# A minibinder for the LprI-like domain of Dyella halodurans

The binder covers a largely helical face of the lysozyme inhibitor LprI-like N-terminal domain-containing protein from Dyella halodurans. Tyrosines, methionines and leucines line this surface, flanked by short loops and polar side chains. The 65-residue binder meets it mainly with its second and third helices.

Target: MQATAAPPTHDYANQYDNCLTNAGGINNGTVEACSSSVDAEVKREMNATYGRLHARLKAQSPGDADKLEDTQMAWLAYRNGQCSLATTYVGSPMHGYCPMMLNIQRLEDLREMAGQ

Starting binder: MKKNKKFSKEEALEILKKIREENPQIDSSYIDFVINKVKSRPRISRFIQWLVNDLLRVAEKLKEQ

Predicted starting complex, target first:
Amino acid sequence: MQATAAPPTHDYANQYDNCLTNAGGINNGTVEACSSSVDAEVKREMNATYGRLHARLKAQSPGDADKLEDTQMAWLAYRNGQCSLATTYVGSPMHGYCPMMLNIQRLEDLREMAGQ
Amino acid sequence: MKKNKKFSKEEALEILKKIREENPQIDSSYIDFVINKVKSRPRISRFIQWLVNDLLRVAEKLKEQ
Repeated sequence: MQATAAPPTHDYANQYDNCLTNAGGINNGTVEACSSSVDAEVKREMNATYGRLHARLKAQSPGDADKLEDTQMAWLAYRNGQCSLATTYVGSPMHGYCPMMLNIQRLEDLREMAGQ
Repeated sequence: MKKNKKFSKEEALEILKKIREENPQIDSSYIDFVINKVKSRPRISRFIQWLVNDLLRVAEKLKEQ
């Protein structure tokens, strides 16, 4: 049974904004709660999109599948390091907000490469 | 969907102060945190651009209520 993917037009940034207004506004607590919630969904979709693209490339162009794997590994290290540093040196809202924003951007890039 | 804008330091400060003045329901300590981050550097980082845009979008949605 295949899990249902979010449609390519789904707007995670808007989902986050709506979460804030439904929670009564914006503060440290609502930013953390809403960004963490949306990030979990984005991360699942990003990983699923990566997996589909990687499988397709492995069948059609294995050298490009290797490049994709290398770029994803490097990007994950970048995301984790950047957001950890941003939490400490920019501010605590970055704990959830930074990974959400970077995952949204990576998902968009992966979808473009996949033709979605 | 609204695109994130890239604001200059002066533009961001003007926007944030207006949001604070016009939206007493928004946590002023959160807005002041963002204001202080804008003030602390010659240019706004991508992180602070994200937060300025976040506040702007929330303020716009609250006007629609």

All structures and outcomes here are computed, not measured, so real binding may differ. Each step alters the best design so far and is compared with it. Changes are always in the binder, and the residues they touch are the target's.

## 1. Asp27Leu and Trp50Tyr

The binder's loop residue Asp27 rests on target Asn27, while Trp50, in helix 3, lies against Tyr97, Cys98, Met101 and Leu102. The variant comes out behind in the prediction and is dropped. It has no reliable placement on the target. Tyrosine may cover this hydrophobic patch less well than tryptophan, though the loop change could also be responsible.

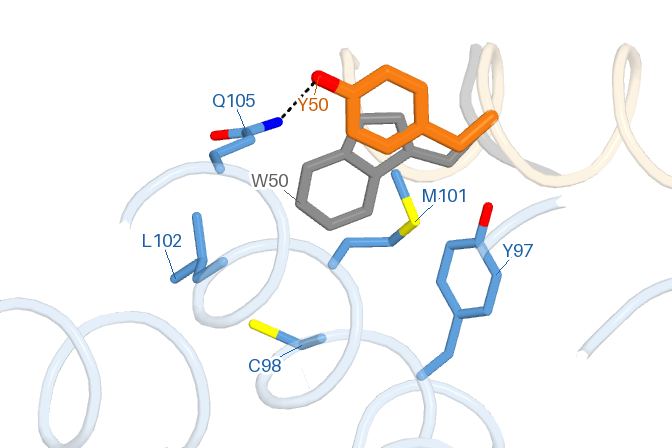
Trp50Tyr near target Tyr97, Cys98, Met101 and Leu102, with the old side chain gray, the new one orange and target residues blue. In every panel, a dashed line is a polar contact in that particular model; the text counts only contacts that most of the models share.

## 2. Phe47Glu and Ile48Thr

In helix 3, Phe47 touches target Gln82, Ala86, Val90 and Met94, and Ile48 touches Val90. Predicted binding is much stronger, and both changes are kept. Glu47 hydrogen-bonds to Gln82 while still meeting Met94, and Thr48 only grazes Val90. Binder Lys37 and Arg57 gain hydrogen bonds to the target's Tyr89 backbone and Tyr97, respectively. A polar partner may suit Gln82 better than a ring, but the credit belongs to the pair.

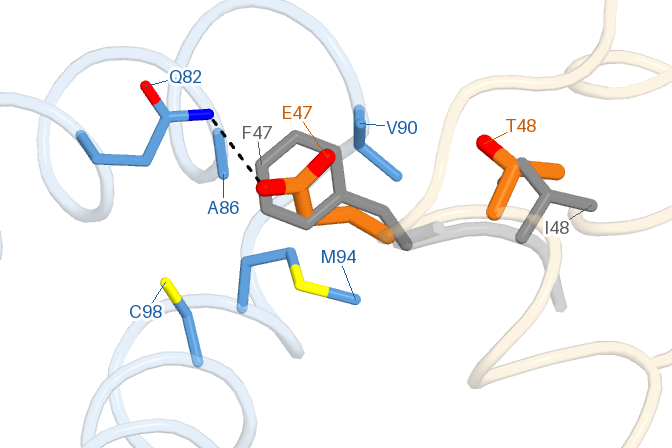
Phe47Glu and Ile48Thr beside target Gln82, Ala86, Val90 and Met94.

## 3. Glu47Ser and Asp54Gln

Glu47 bonds to target Gln82. Asp54, further along helix 3, hydrogen-bonds to Tyr16 and touches Tyr97, close to the like charge of Asp17. The pair is predicted to be highly damaging and is discarded. No dependable complex emerges. Serine is probably too short to reach Gln82, and any relief from charge repulsion does not compensate.

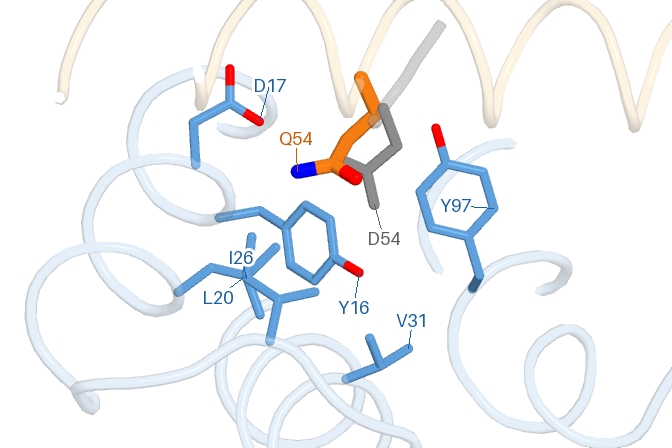
Asp54Gln among target Tyr16, Asp17 and Tyr97.

## 4. Lys37Phe, Glu47Phe, Asp54Phe and Lys61Tyr

Lys37, in helix 2, hydrogen-bonds to the target backbone at Tyr89 and Val90. Glu47, Asp54 and Lys61 bond to Gln82, Tyr16 and Asn18, respectively. This set falls far behind in the prediction and is not kept. Its position on the target is uncertain, plausibly because bulky rings displace polar contacts across the interface.

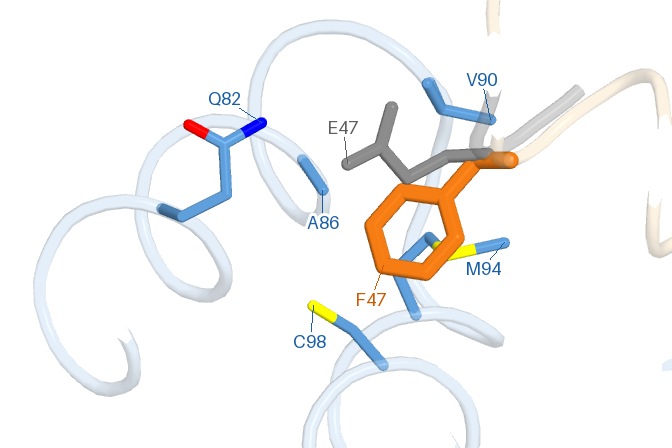
Glu47Phe, laid onto the earlier design's pose, near target Gln82, Val90 and Met94.

## 5. Met1Ser, Lys2Val, Leu13Ile and Gln49Leu

Met1, at the binder's tip, touches target Met101, while the other three have no lasting target contact. The changes are predicted to be beneficial and are carried forward. The Ser1 backbone hydrogen-bonds to Glu108, and Val2 settles against Ala13 and Met101. Ile13 and Leu49 make no steady contact. A small hydrophobic anchor at the terminus may help, although no change is isolated.

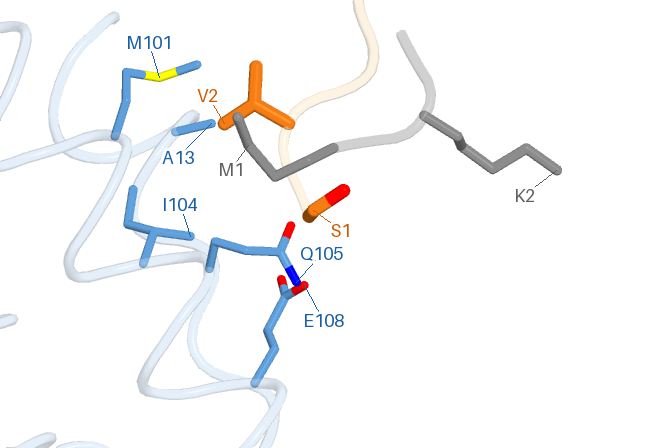
Met1Ser and Lys2Val near target Ala13, Met101 and Glu108.

## 6. Phe33Ile and Asp54Glu

Phe33, in helix 2, covers the target loop at Gly91 and Pro93, and Asp54 sits against Tyr16 and Tyr97. Predicted binding is greatly reduced, so neither change stays. The model cannot place this variant with confidence. Glutamate may carry its charge too near target Asp17, or branched isoleucine may fit the helix poorly.

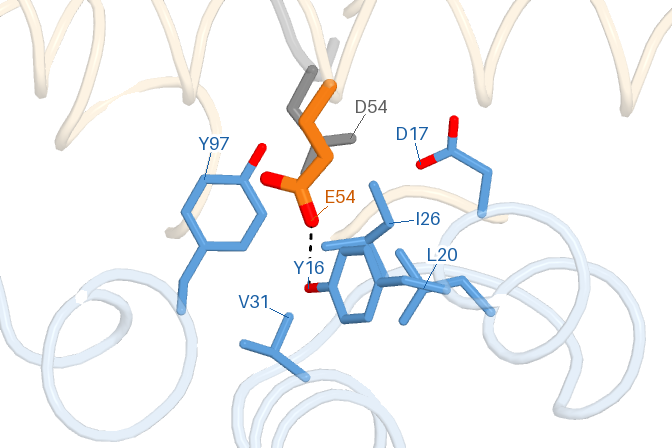
Asp54Glu beside target Tyr16, Asp17 and Tyr97.

## 7. Asp27Tyr and Asp54Val

Asp27 touches target Asn27, and Asp54 bonds to Tyr16. The result is far weaker predicted binding, and the pair is set aside. No trustworthy arrangement is found. Valine cannot make that bond and favors helices only weakly, while tyrosine may crowd the loop.

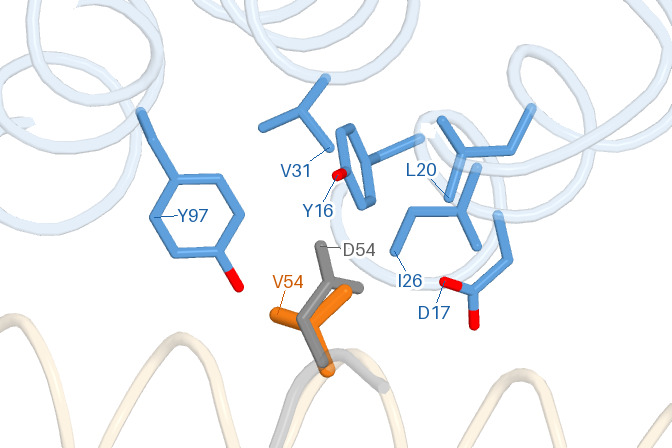
Asp54Val, laid onto the earlier design's pose, near target Tyr16, Asp17 and Tyr97.

## 8. Val2Ile and Leu55Lys

Val2 touches target Ala13 and Met101, and Leu55, in helix 3, rests on target Ile26. Together the changes are predicted to be strongly deleterious and are rejected. Ile2 meets Met101 and Ile104, but Lys55 has no steady partner. Although the binder's loop gains contact with target Ile26, a charge probably makes a poor substitute for leucine beside that hydrophobic residue.

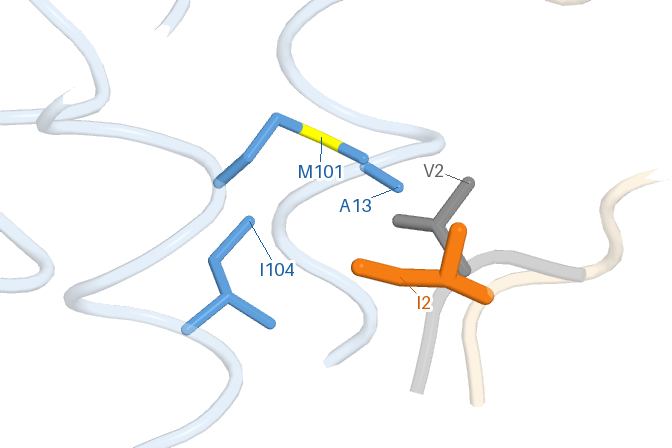
Val2Ile near target Ala13, Met101 and Ile104.

## 9. Ser1Met, Asn23Val, Phe33Met and Asp54Leu

Ser1 bonds through its backbone to target Glu108, and Asn23 has no steady partner. Phe33 covers Gly91 and Pro93, and Asp54 bonds to Tyr16. Predicted binding is essentially unchanged, and the best design so far stands.

Met1 touches Glu108, Met33 still covers the loop, and Leu54 lies against Tyr16 and Tyr97. Binder Gln25 and Asp27 gain backbone hydrogen bonds with target Ile26, while binder Val2, Trp50 and Leu55 lose contacts. Gains and losses may cancel, and in this setting position 54 needs neither its charge nor its hydrogen bond.

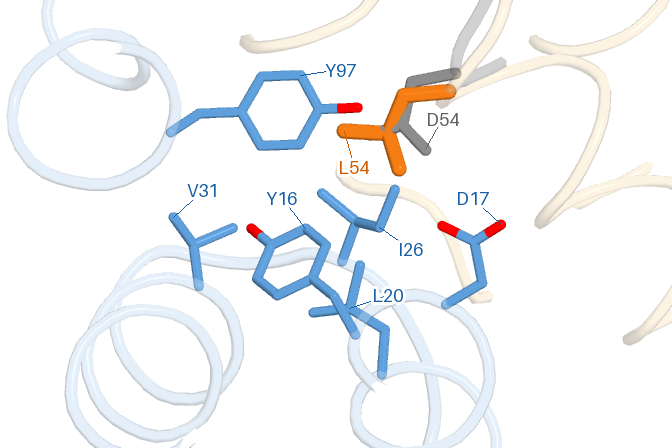
Asp54Leu among target Tyr16, Asp17 and Tyr97.

## 10. Val2Lys, Lys37Arg, Arg46Pro and Asp54Gln

Val2 touches target Ala13 and Met101, and Lys37 bonds to the Val90 backbone. Arg46 and Asp54 bond to Tyr78 and Tyr16, respectively. In the prediction the variant comes out far behind, and it is abandoned. It finds no convincing placement. Proline cannot replace arginine's bond and may disturb helix 3, but any of the changes could contribute.

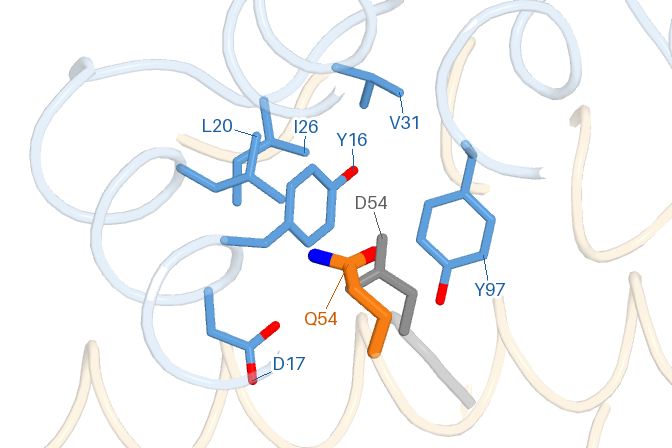
Asp54Gln next to target Tyr16, Asp17 and Tyr97.

## 11. Val2Ile, Asn4Glu, Lys37Ile and Arg46Tyr

Val2 touches target Ala13 and Met101, and Asn4 brushes Met101. Lys37 and Arg46 bond to the Val90 backbone and Tyr78, respectively. Predicted binding is much weaker, and the set is dropped. Ile2 keeps only Met101, which Glu4 merely skims. Ile37 touches Val90 without bonding, and Tyr46 has no lasting contact. The lost hydrogen bonds are a likely cost.

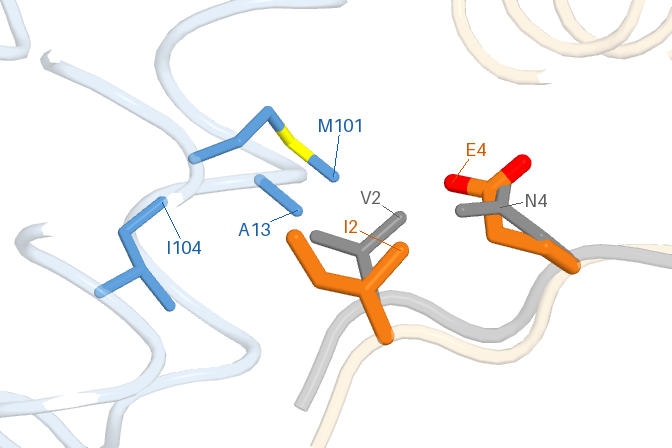
Val2Ile and Asn4Glu near target Ala13, Met101 and Ile104.

## 12. Asp27Thr and Arg46Val

Asp27 lies against target Asn27, and Arg46 reaches Tyr78. These changes are predicted to be very damaging and are not retained. The complex is poorly defined. Valine cannot hydrogen-bond to Tyr78, and threonine may alter the loop leading into helix 2.

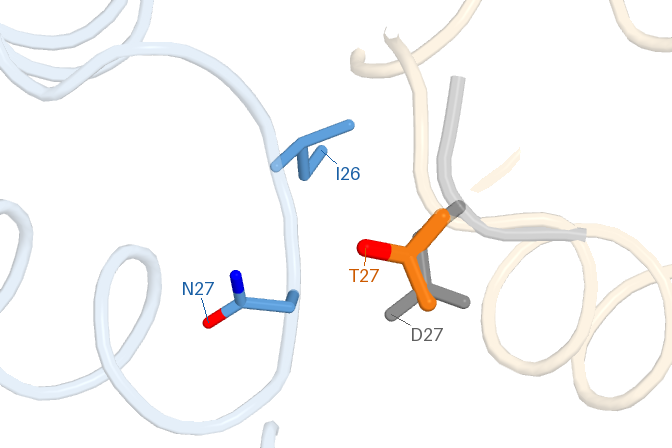
Asp27Thr beside target Ile26 and Asn27.

## 13. Tyr30Asn and Leu51Ile

Tyr30, in helix 2, spreads over target Ile26, Asn27, Asn28 and Val31. Leu51, in helix 3, touches Met94 and Tyr97. Predicted binding drops sharply, so the pair is discarded. No reliable binding mode remains. Asparagine probably covers too little of the ring's footprint, and isoleucine's different branching may add to the loss.

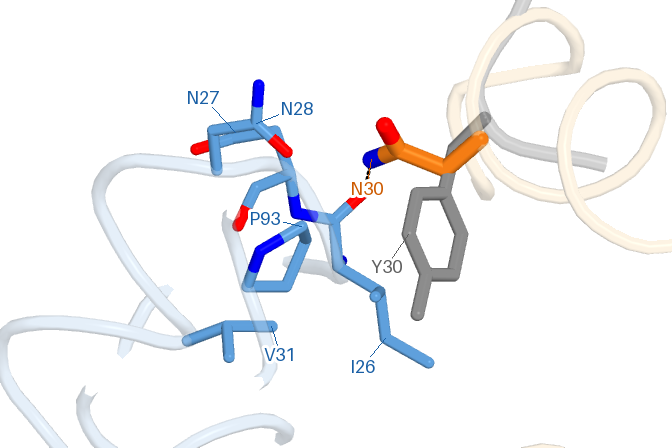
Tyr30Asn near target Ile26, Asn27, Asn28 and Val31.

## 14. Glu47Ala and Lys61Arg

Glu47 bonds to target Gln82 and touches Ala86 and Met94, while Lys61, late in helix 3, bonds to Asn18. The variant comes out behind in the prediction and goes no further. Ala47 retains only Met94, whereas Arg61 keeps the Asn18 bond and adds contact with Asp17. Losing the Gln82 bond seems the likelier cause, consistent with step 2.

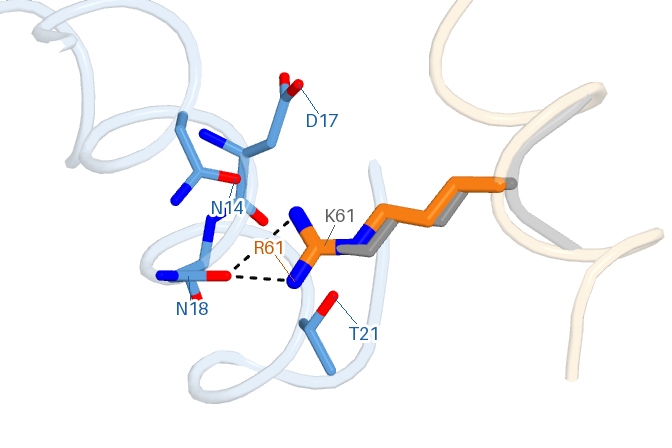
Lys61Arg near target Asn14, Asp17, Asn18 and Thr21.

## 15. Asn23Val and Phe33Gly

Asn23, in a binder loop, has no steady target contact, and Phe33 covers target Gly91 and Pro93. The pair is predicted to be advantageous and becomes the best design so far.

Neither new residue holds a target contact. Binder Gln25 and Asp27, however, form backbone hydrogen bonds with target Ile26, which the binder's own Ile26 now touches. Binder Trp50 loses Met94 and Cys98, and Asp54 loses its Tyr16 bond. The same loop contacts accompanied Asn23Val in step 9, suggesting that valine helps position the loop. Removing the ring may also let the binder settle differently.

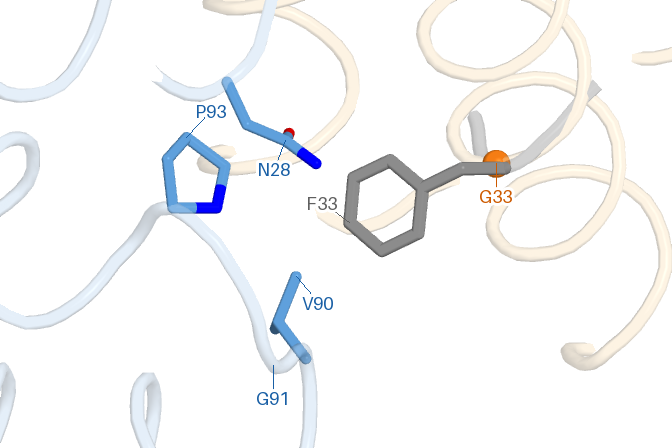
Phe33Gly beside target Val90, Gly91 and Pro93.

## 16. Trp50Ile and Asp54Tyr

Trp50 lies against target Tyr97, Met101 and Leu102, and both its backbone and Asp54 now hydrogen-bond to Tyr97. Predicted binding is far weaker, and neither change is kept. The model finds no secure placement. Isoleucine probably underfills the tryptophan site, and tyrosine may be too bulky at position 54.

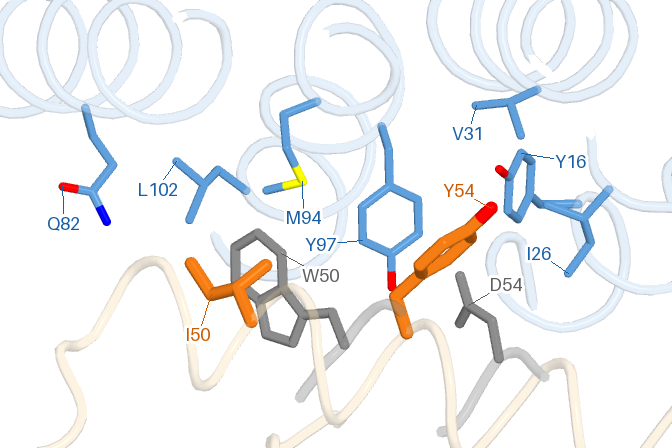
Trp50Ile and Asp54Tyr near target Tyr16, Met94, Tyr97 and Leu102.

## 17. Val2Ile, Ile26Leu, Lys37Leu and Leu62Lys

Binder Val2, Ile26 and Leu62 touch target Ala13, Ile26 and Thr21, respectively. Lys37 bonds to the backbone of Val90 and Ser92. The set is predicted to be highly deleterious and is dropped. Ile2 and Lys62 lack steady partners, Leu26 only brushes target Ile26, and Leu37 touches Val90 without bonding. The binder loop's backbone bonds vanish too. Weakening the hold on both target loops probably outweighs Asp54's recovered bond to Tyr16.

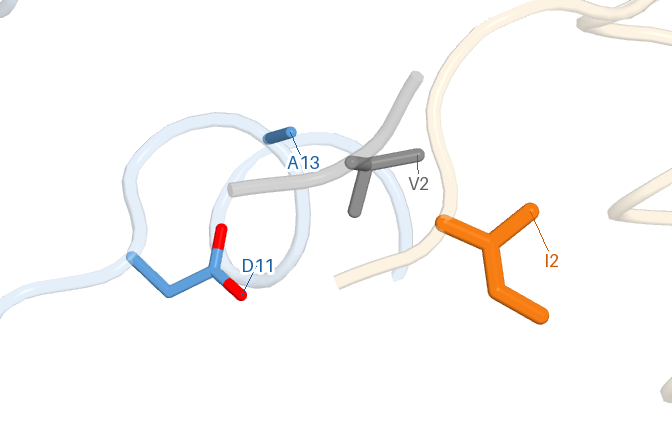
Val2Ile near target Asp11 and Ala13.

## 18. Asp27Asn, Lys37Arg, Arg46Val and Lys61Leu

Asp27 pairs its backbone with that of target Ile26, and Lys37 bonds to the Val90 and Ser92 backbone. Arg46 bonds to Tyr78, and Lys61 to Asn14 and Asn18. This variant lands far behind in the prediction and is rejected. Its placement is unresolved. Valine and leucine cannot supply the side-chain hydrogen bonds at either end of helix 3, a plausible cause.

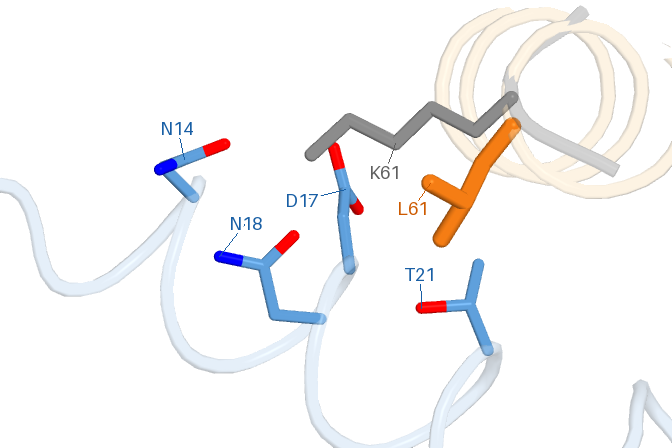
Lys61Leu, laid onto the earlier design's pose, near target Asn14, Asn18 and Thr21.

## The final design and what this target wants

The best design overall comes from step 15 and combines Met1Ser, Lys2Val, Leu13Ile, Asn23Val, Phe33Gly, Phe47Glu, Ile48Thr and Gln49Leu. Its interface is modelled with confidence, and it comes out far ahead of the start in the prediction.

Final binder: SVKNKKFSKEEAIEILKKIREEVPQIDSSYIDGVINKVKSRPRISRETLWLVNDLLRVAEKLKEQ

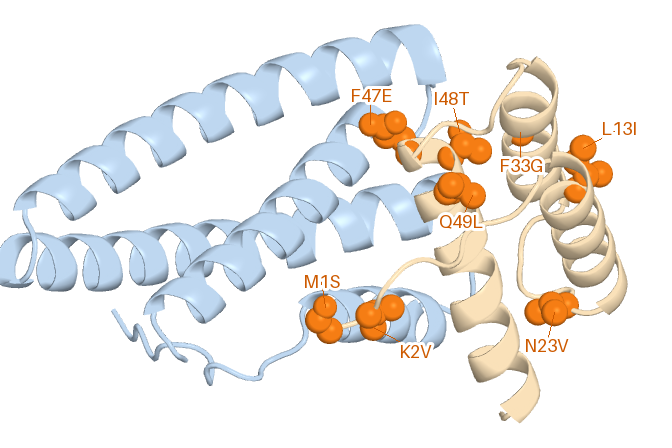
The final complex, with the target pale blue, the binder pale orange and side chains that differ from the start as orange spheres.

The predictions favor a hydrophobic center, with binder Trp50 and Leu51 around target Tyr97 and binder Tyr30, Ile26 and Leu55 around target Ile26. They also favor backbone pairing with that target loop and a small hydrophobic residue at binder position 2.

At the edges, they favor long polar side chains: binder Lys37 for the backbone around target Val90, Arg46 for Tyr78, Glu47 for Gln82, Arg57 for Asp17, and Lys61 for Asn14 and Asn18. Binder position 33 needs no side chain, at least alongside Val23. At position 54, aspartate is retained, and leucine is the only replacement seen in a variant that holds level.

The predictions argue against shrinking binder Tyr30 or Trp50, charging position 55, replacing Asp27, or trading the edge hydrogen bonds for hydrophobic bulk. Because every step combines changes, these preferences for individual positions remain inferences.